Biochemist: The target is a bacterial four helix bundle protein: MKLDHEKLDVYCVALDFAVWAYTVCRSLKGLDRPMRDQLIQASQSNAQNIAEGCGKISAADRGRFLQIAGGSARECGAILDILGRCDVLDRETVLKGKNFLVRIVAMLTRMIEYGNLLREGEVEYEHVNENEHVNENEHEDQSGQLTQRETL

The starting minibinder is: GESVEELREELRELNEFAEKIFKIIADNVDSMSDSQLRRMKKLVAELKEMKEELAEEIEEEERRERRRRRS

Computed backbone of the complex, before any changes:
């Protein structure tokens, strides 16, 4: 229940940030265009990896995508810092962008930590009930990838 | 003042950005809650409004350029 609220919040905040970043940077041209393009691309990657992670059933796969999203969010922060130090964006704008990113990273961190707790609970629960811990399913869901190849 | 060509380039870039955002939303819409859908609809409307405003600005500047050529 709490994680469902956090998934909704972080996904929406990430898209709000991507649109905000575009809005404040859309007029940057010339020598500033490469940094503008990098910021916009990183903001899209952040939102896209959050969406991918939120669609995963496996907590390990979800955590992997959310870690990648966190990397993209931090990249956005570094780019905003550079734009501020070069006086391309004013301090107020940089701080507003970084406030988005602090919220995003905090939510991603909690989601990754909660996913880790659920995995530890699953392992502990399965050790108590039985050795279900053998879980090829987590890596691929028993589907096309194989399963079995390794079983032989 | 930006020229008509500069404004058209901005609209082209906005269209490209908006298409990427729409695709991200569309790829996930089937698993969204009603609350998520409402927030995404507002974001889509914001992007569409930005496109409309820029298109109007282009049309206005085109009229101004025509008047300058005639005078």
């Amino acid at each position: 229940m709490k994680l469902d609220h956090e998934k909704l919040d972080v996904y929406c905040v990430a898209l709000d940030f991507a649109v905000w970043a575009y809005t404040v940077c859309r007029s940057l041209k010339g020598l500033d265009r490469p940094m503008r393009d990098q910021l916009i691309q990183a903001s899209q990657s952040n939102a896209q990896n959050i969406a991918e992670g939120c669609g995963k059933i496996s907590a390990a796969d979800r955590g992997r995508f959310l870690q990648i999203a966190g990397g993209s969010a931090r990249e956005c922060g570094a780019i905003l810092d550079i734009l501020g130090r070069c006086d391309v964006l004013d301090r107020e704008t940089v701080l507003k962008g970084k406030n988005f990113l602090v919220r995003i990273v905090a939510m991603l961190t909690r989601m990754i930590e909660y996913g880790n707790l659920l995995r530890e609970g699953e392992v502990e629960y399965e050790h108590v009930n039985e050795n279900e811990h053998v879980n090829e399913n987590e890596h691929e869901d028993q589907s096309g990838q194989l399963t079995q190849r390794e079983t032989l | 003042g930006e020229s008509v060509e500069e404004l058209r380039e901005e609209l082209r870039e906005l269209n490209e950005f908006a298409e990427k955002i729409f695709k991200i939303i569309a790829d996930n819409v089937d698993s969204m809650s009603d609350s998520q859908l409402r927030r995404m609809k507002k974001l889509v409307a914001e992007l569409k409004e930005m496109k409309e405003e820029l298109a109007e600005e282009i049309e206005e500047e085109e009229r101004r350029e025509r008047r300058r050529r005639r005078s």

Structural biologist: All the structures and binding effects here come from computation, not measurement.

Biochemist: The first mutant changes glutamate 9 to aspartate and leucine 14 to isoleucine, in binder helix 1. Glu9 grazes target Arg33, while Leu14 rests against target Tyr22 and makes a backbone hydrogen bond to it. Does the binder stick better?

Structural biologist: No, predicted binding stays roughly where it is, so the starting sequence remains the working design. Asp9 has no steady partner, Ile14 keeps the packing without the hydrogen bond, and binder Glu2 reaches target Lys29. The lost contacts seem to matter little.

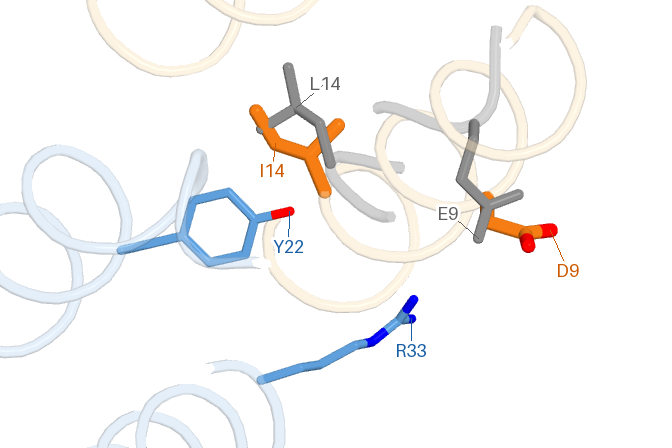
Glutamate 9 to aspartate and leucine 14 to isoleucine, with old side chains gray, new ones orange, and target Tyr22 and Arg33 blue. The close-ups each come from a single predicted structure, whose polar contacts are dashed; only those that persist from model to model count as bonds in the text.

Biochemist: Glu10, in binder helix 1, forms a salt bridge with target Lys29. Is glutamate 10 to leucine harmful or helpful?

Structural biologist: Harmful, according to the prediction, so Glu10 stays. Leucine cannot pair with a charge, which may matter in this design, but the mutant has no reliable placement on the target to confirm that.

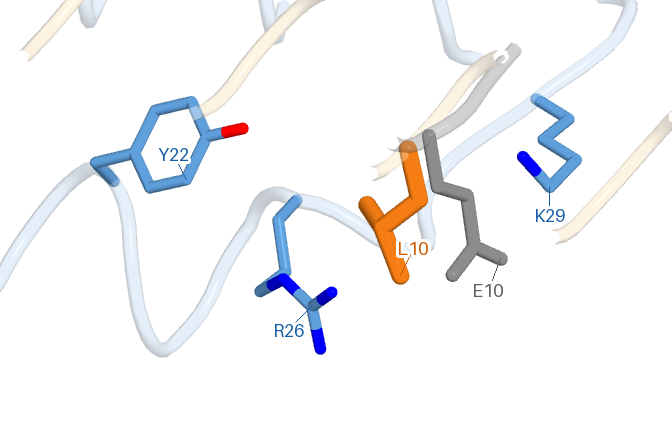
Glutamate 10 to leucine, laid onto the earlier design's pose, with target Tyr22, Arg26 and Lys29.

Biochemist: Phe17, on the same helix, nestles among target Val19, Tyr22, Ile40 and Gln44. Does phenylalanine 17 to tyrosine make the association less stable?

Structural biologist: Yes, it is predicted to be less stable, and Phe17 stays. The binding pose is uncertain, so I can only suggest that this design accommodates the extra hydroxyl poorly in a largely nonpolar pocket.

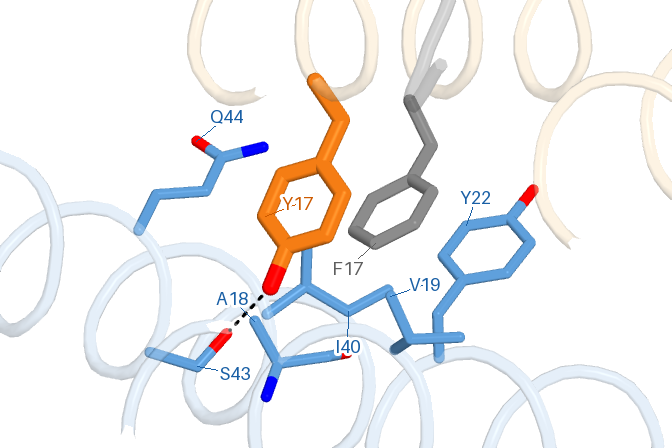
Phenylalanine 17 to tyrosine, with target Val19, Tyr22, Ile40 and Gln44.

Biochemist: I'm thinking about glutamate 13 to aspartate with isoleucine 24 to leucine, both in helix 1. Glu13 forms salt bridges with target Arg33 and Arg36; Ile24 only brushes target Tyr11, Leu15 and Gln48. Worth it?

Structural biologist: Probably, yes. A large gain in binding is predicted, and this becomes the working design. Asp13 keeps both bridges. Leu24 settles against those once distant neighbours and makes a backbone hydrogen bond to target Tyr11. Binder Lys20 and Asn28 gain hydrogen bonds to target Gln44 and Tyr11 respectively, and binder Ile21 meets target Val19, though binder Met50 leaves target Tyr22. Leucine branches farther from the backbone, which may seat the helix better, but neither substitution is tested alone.

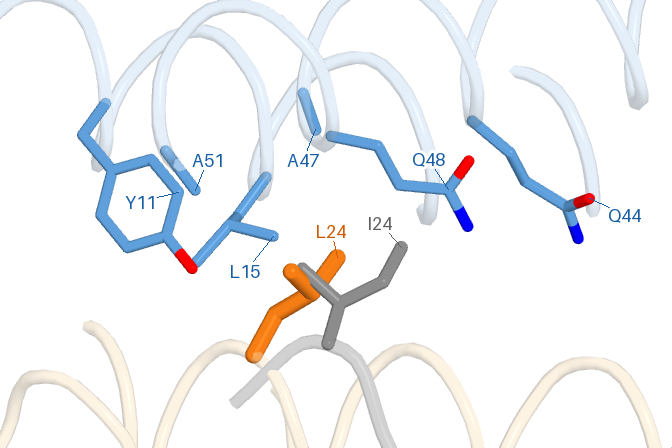
Isoleucine 24 to leucine, with target Tyr11, Leu15 and Gln48.

Biochemist: Binder Lys20 now has that hydrogen bond to target Gln44. Would the lysine 20 to phenylalanine mutant bind less well than the working design?

Structural biologist: No, it is expected to bind better, and it is carried forward. The ring lies across target Gln44, Ala47 and Gln48, and binder Leu24 also reaches Ala47. Burying more surface probably outweighs losing both the hydrogen bond and binder Asp13's bridge to target Arg36.

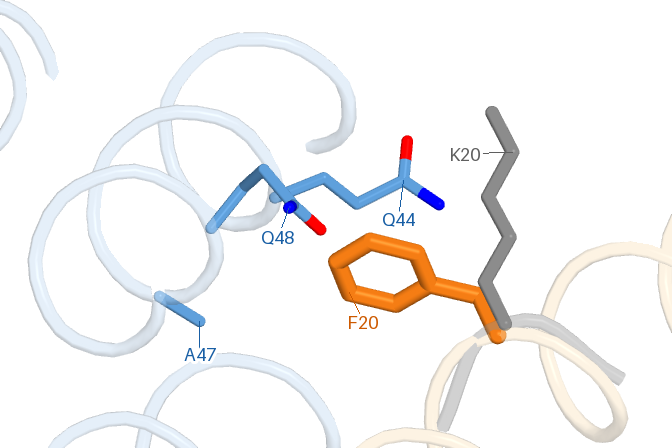
Lysine 20 to phenylalanine, with target Gln44, Ala47 and Gln48.

Biochemist: Asn28, late in binder helix 1, touches target Leu8 and Tyr11 and hydrogen bonds to the latter. Does asparagine 28 to alanine improve on the working design?

Structural biologist: Yes, computed binding improves, and Ala28 is kept. It still touches target Tyr11. Elsewhere, binder Glu2 meets target Lys29, and binder Asp13 loses its bridge to target Arg33. Alanine favors helices and is easier to bury than an amide, which may explain the gain.

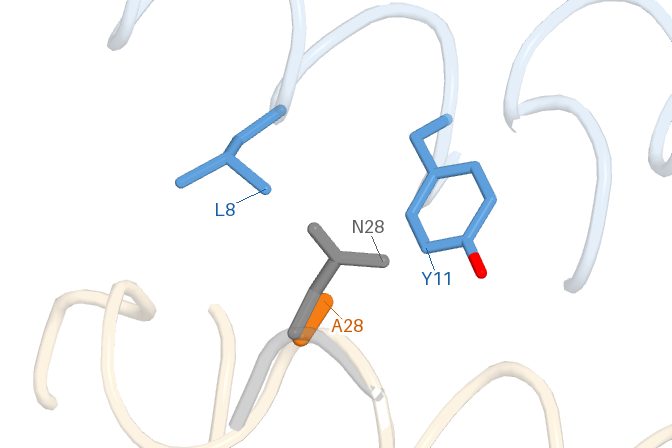
Asparagine 28 to alanine, with target Leu8 and Tyr11.

Biochemist: Binder Ser31, ending helix 1, skims target Leu8, and Met50, in binder helix 2, leans on target Arg26. Do serine 31 to alanine and methionine 50 to isoleucine make it stick better?

Structural biologist: No, modelled binding is about the same, and neither is kept. Both new residues make much the same contacts as the old. Binder Glu10 gains a salt bridge to target Arg26, and binder Glu46 a hydrogen bond to target Thr23, without evident benefit.

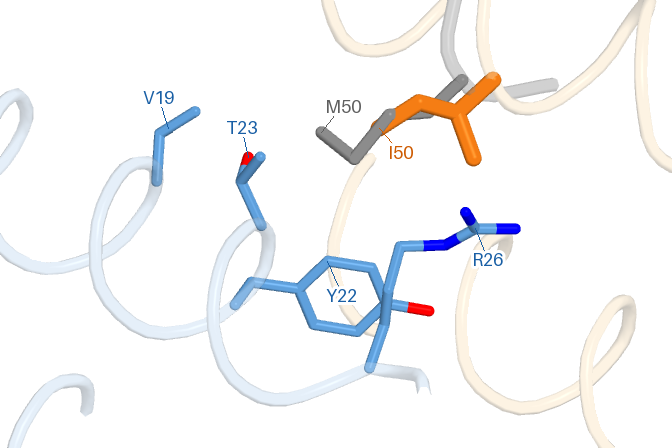
Methionine 50 to isoleucine, with target Val19, Tyr22, Thr23 and Arg26.

Biochemist: In the working design, Glu9 pairs with target Arg33. Is glutamate 9 to proline harmful or helpful?

Structural biologist: Neither, the prediction suggests, so Glu9 stays. Proline makes no lasting target contact, implying that the bridge is dispensable. It usually strains a helix, but no penalty shows here.

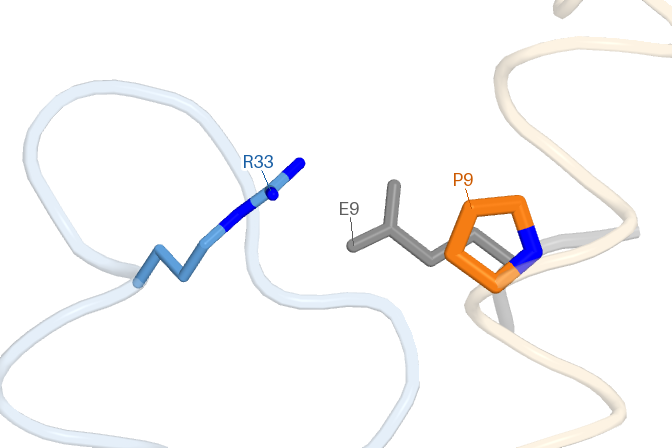
Glutamate 9 to proline, with target Arg33.

Biochemist: Leu54, in binder helix 2, hardly reaches target Arg26. Does leucine 54 to methionine destabilize the association?

Structural biologist: No, predicted stability is about the same, and Leu54 stays. Methionine makes equally faint contact, probably because this position is peripheral. Binder Asp13 regains its bridge to target Arg33.

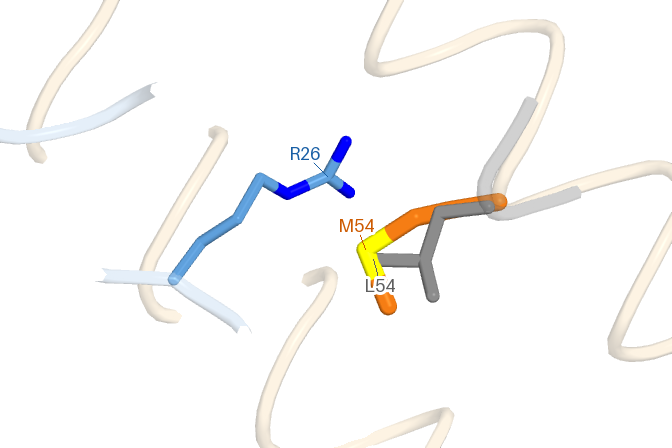
Leucine 54 to methionine, with target Arg26.

Biochemist: Binder Phe17 now sits among target Ala18, Val19, Tyr22, Ile40 and Gln44. Is phenylalanine 17 to tryptophan worth it?

Structural biologist: Probably not; binding is predicted to fall sharply, so Phe17 stays. Tryptophan loses target Ala18 and Ile40. Binder Phe20 and Leu24 leave target Ala47, and binder Ile21 leaves target Val19, although binder Arg39 picks up target Cys12. The double ring seems too big for the pocket and may lever the helix away.

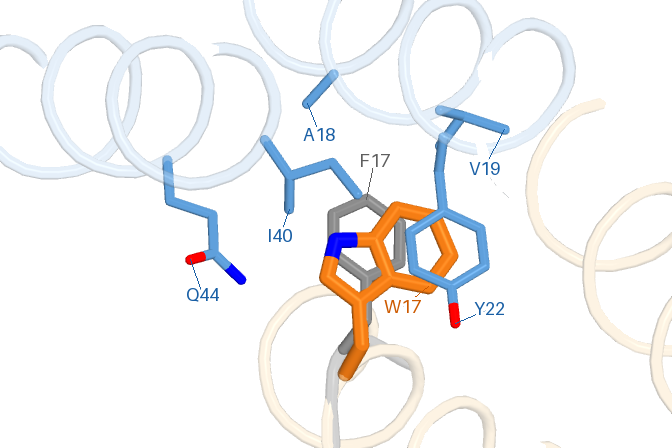
Phenylalanine 17 to tryptophan, with target Ala18, Val19, Tyr22, Ile40 and Gln44.

Biochemist: In binder helix 2, Leu47 contacts target Val19 and Met50 contacts target Arg26. Would leucine 47 to phenylalanine with methionine 50 to alanine bind less well?

Structural biologist: Yes, far less well in the prediction, and both are dropped. Phe47 still meets target Val19, Ala50 scarcely reaches target Arg26, and binder Glu2 loses target Lys29. Crowding by the ring or a gap left by alanine could be responsible; the pair doesn't separate them.

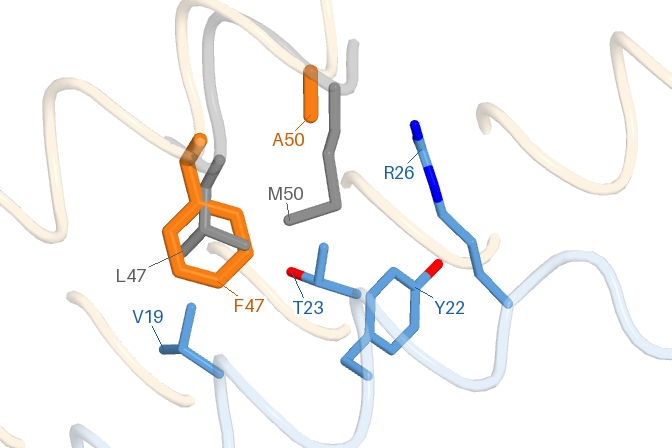
Leucine 47 to phenylalanine and methionine 50 to alanine, with target Val19, Tyr22, Thr23 and Arg26.

Biochemist: With binder Met50 still against target Arg26, does methionine 50 to isoleucine alone improve binding?

Structural biologist: No, computed binding is on a par, so Met50 stays. Isoleucine keeps that contact and seems an adequate nonpolar substitute. Binder Glu10 gains a bridge to target Arg26, while binder Leu14 loses its backbone hydrogen bond to target Tyr22.

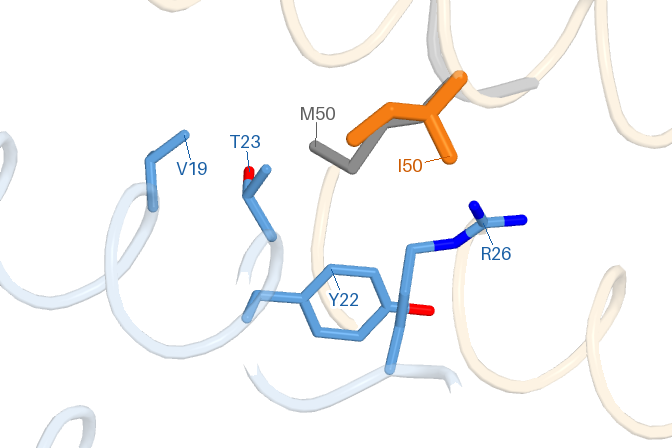
Methionine 50 to isoleucine, with target Val19, Tyr22, Thr23 and Arg26.

Biochemist: In binder helix 2, Leu43 lies against target Leu15, Asp16 and Val19, and Glu46 just grazes that valine. Do leucine 43 to asparagine and glutamate 46 to isoleucine make it stick better?

Structural biologist: Yes, they improve predicted binding, and both enter the working design. Asn43 hydrogen bonds to target Asp16, and both new residues press against target Val19. Binder Met32 and Gln36 also gain contact with target Cys12 and Leu8 respectively. An amide beside the acid and a hydrocarbon beside the valine look better matched, though either substitution might supply the gain.

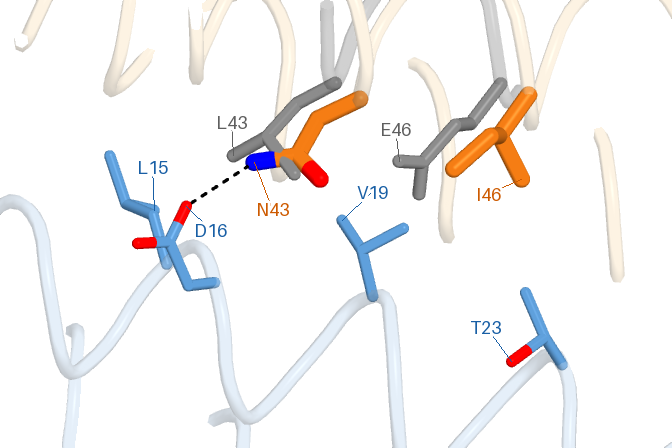
Leucine 43 to asparagine and glutamate 46 to isoleucine, with target Leu15, Asp16, Val19 and Thr23.

Biochemist: Met32, in the binder's loop, and Gln36, in its second helix, both touch target Leu8 and Cys12. Gln36 also hydrogen bonds to target Asp9. Is methionine 32 to phenylalanine with glutamine 36 to glutamate harmful or helpful?

Structural biologist: Neither, as modelled, so they aren't kept. Phe32 adds contact with target Tyr11, and binder Ser31 meets target Leu8. Glu36 retains target Cys12 but puts a negative charge near target Asp9. Extra packing and repulsion may cancel.

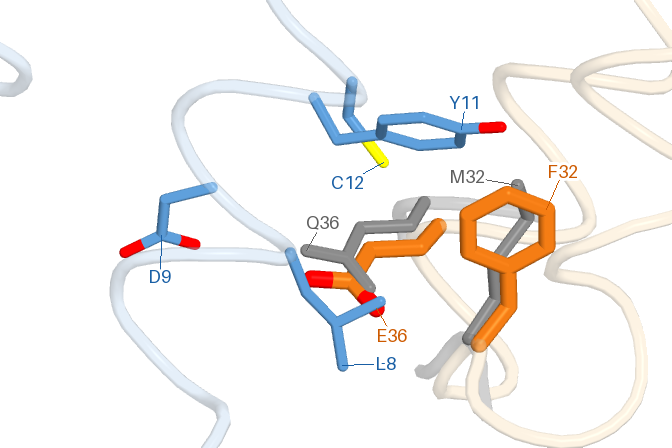
Methionine 32 to phenylalanine and glutamine 36 to glutamate, with target Leu8, Asp9, Tyr11 and Cys12.

Biochemist: Binder Glu10 still pairs with target Lys29, and binder Leu14 has its packing and backbone hydrogen bond with target Tyr22. Do glutamate 10 to tyrosine and leucine 14 to methionine make the association less stable?

Structural biologist: Yes, much less stable by prediction, and both are dropped. Tyr10 lies against target Tyr22 and Arg36, while Met14 keeps only the packing. Binder Phe17 loses target Val19 and Ile40, binder Phe20 shifts from target Gln44 toward Tyr11 and Ala51, and binder Glu6 pairs with target Arg33. Together the substitutions appear to displace helix 1, partly unseating Phe17.

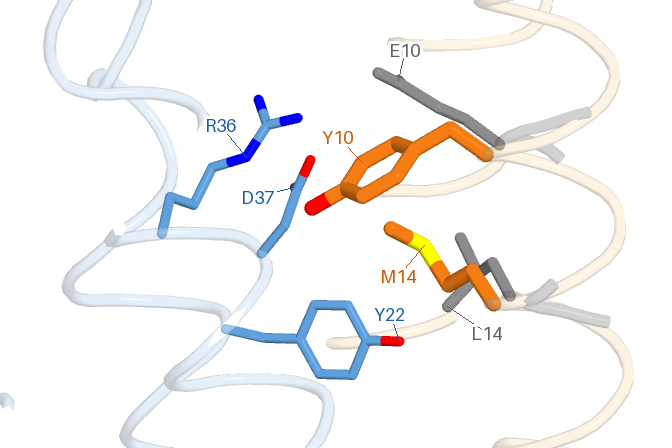
Glutamate 10 to tyrosine and leucine 14 to methionine, the old binder laid onto the new pose, with target Tyr22, Arg36 and Asp37.

Biochemist: The working design's Phe17 still contacts target Ala18, Val19, Tyr22, Ile40 and Gln44. Is phenylalanine 17 to tyrosine worth it in this background?

Structural biologist: Not for binding; no change is expected, and Phe17 stays. Tyrosine loses target Val19 but hydrogen bonds to target Ser43 and the backbone of Ala18, while binder Ile21 gains target Leu15. Unlike the starting design, this one may hold the hydroxyl where polar partners offset its burial.

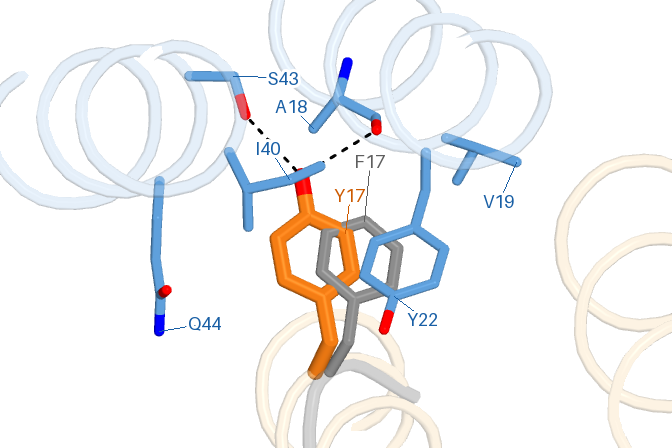
Phenylalanine 17 to tyrosine, with target Ala18, Tyr22, Ile40, Ser43 and Gln44.

Biochemist: Binder Glu2, in the opening loop, and Glu10 both form salt bridges with target Lys29. Would glutamate 2 to arginine with glutamate 10 to isoleucine bind less well?

Structural biologist: No, it is predicted to bind about as well, and the working design stands. Arg2 sits near the like charge of target Lys29, and Ile10 only brushes target Tyr22. Binder Asp13 may compensate, gaining a hydrogen bond to target Tyr22 and a bridge to target Arg36. Despite the earlier leucine result, a charge at position 10 seems unnecessary here.

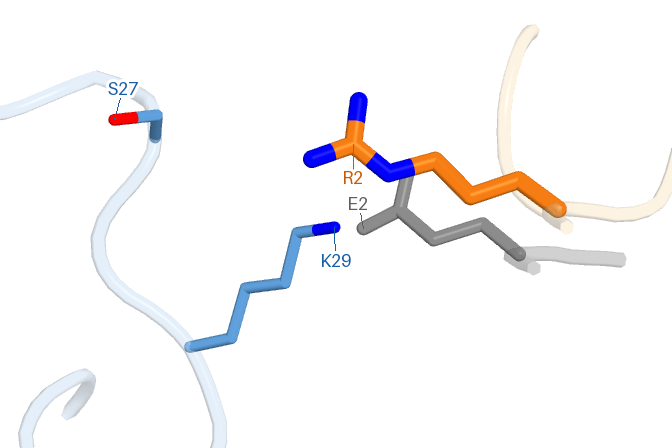
Glutamate 2 to arginine, with target Ser27 and Lys29.

Biochemist: Binder Met50 now spans target Tyr22, Thr23 and Arg26. Compared with the working design, does methionine 50 to tyrosine improve binding?

Structural biologist: No, predicted binding is on a par, and Met50 stays. Tyrosine keeps those contacts and hydrogen bonds to target Thr23, while binder Leu14 loses its backbone hydrogen bond to target Tyr22. This site seems to accept several sizeable side chains.

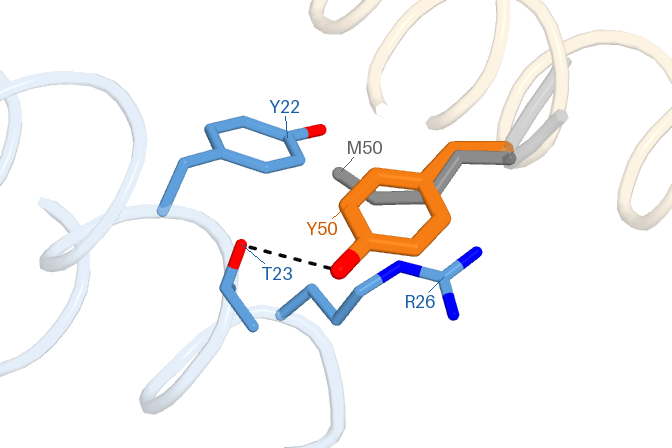
Methionine 50 to tyrosine, with target Tyr22, Thr23 and Arg26.

Biochemist: Which design comes out best?

Structural biologist: The one carrying Asp13, Phe20, Leu24, Ala28, Asn43 and Ile46, predicted to bind far better than the start, with a confidently modelled interface: GESVEELREELRDLNEFAEFIFKLIADAVDSMSDSQLRRMKKNVAILKEMKEELAEEIEEEERRERRRRRS

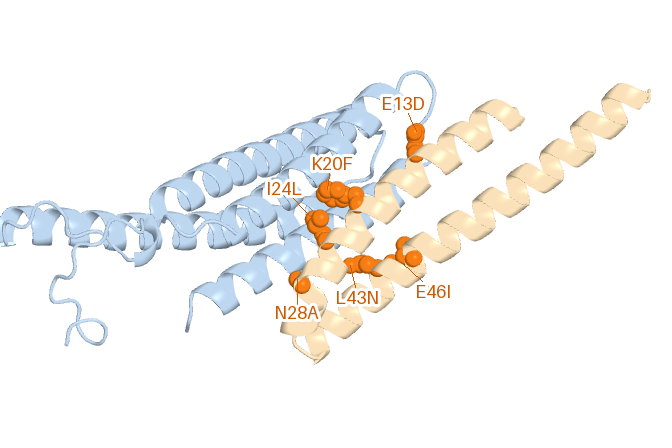
The final complex, with the target pale blue, the binder pale orange, and side chains that differ from the start as orange spheres.

Biochemist: So what does this target want from a binder?

Structural biologist: The predictions favor a closely fitted, mostly nonpolar face. On binder helix 1, that means Phe17 in the pocket by target Val19, Tyr22 and Ile40, an aromatic ring at 20 over target Ala47, and leucine at 24 with a small residue at 28 against target Tyr11. On helix 2, they favor Asn43 facing target Asp16 together with aliphatic residues at 46 and 47 around target Val19. Binder Met40 covers target Cys12 and Leu15, though it is never varied, and position 50 accepts methionine, isoleucine or tyrosine.

They disfavor tryptophan at binder position 17, Phe47 combined with Ala50, and Tyr10 combined with Met14. Tyrosine at 17 and replacements for Glu10 are neutral at best. Outlying salt bridges often come and go with little predicted effect, so the central packing appears to deserve priority.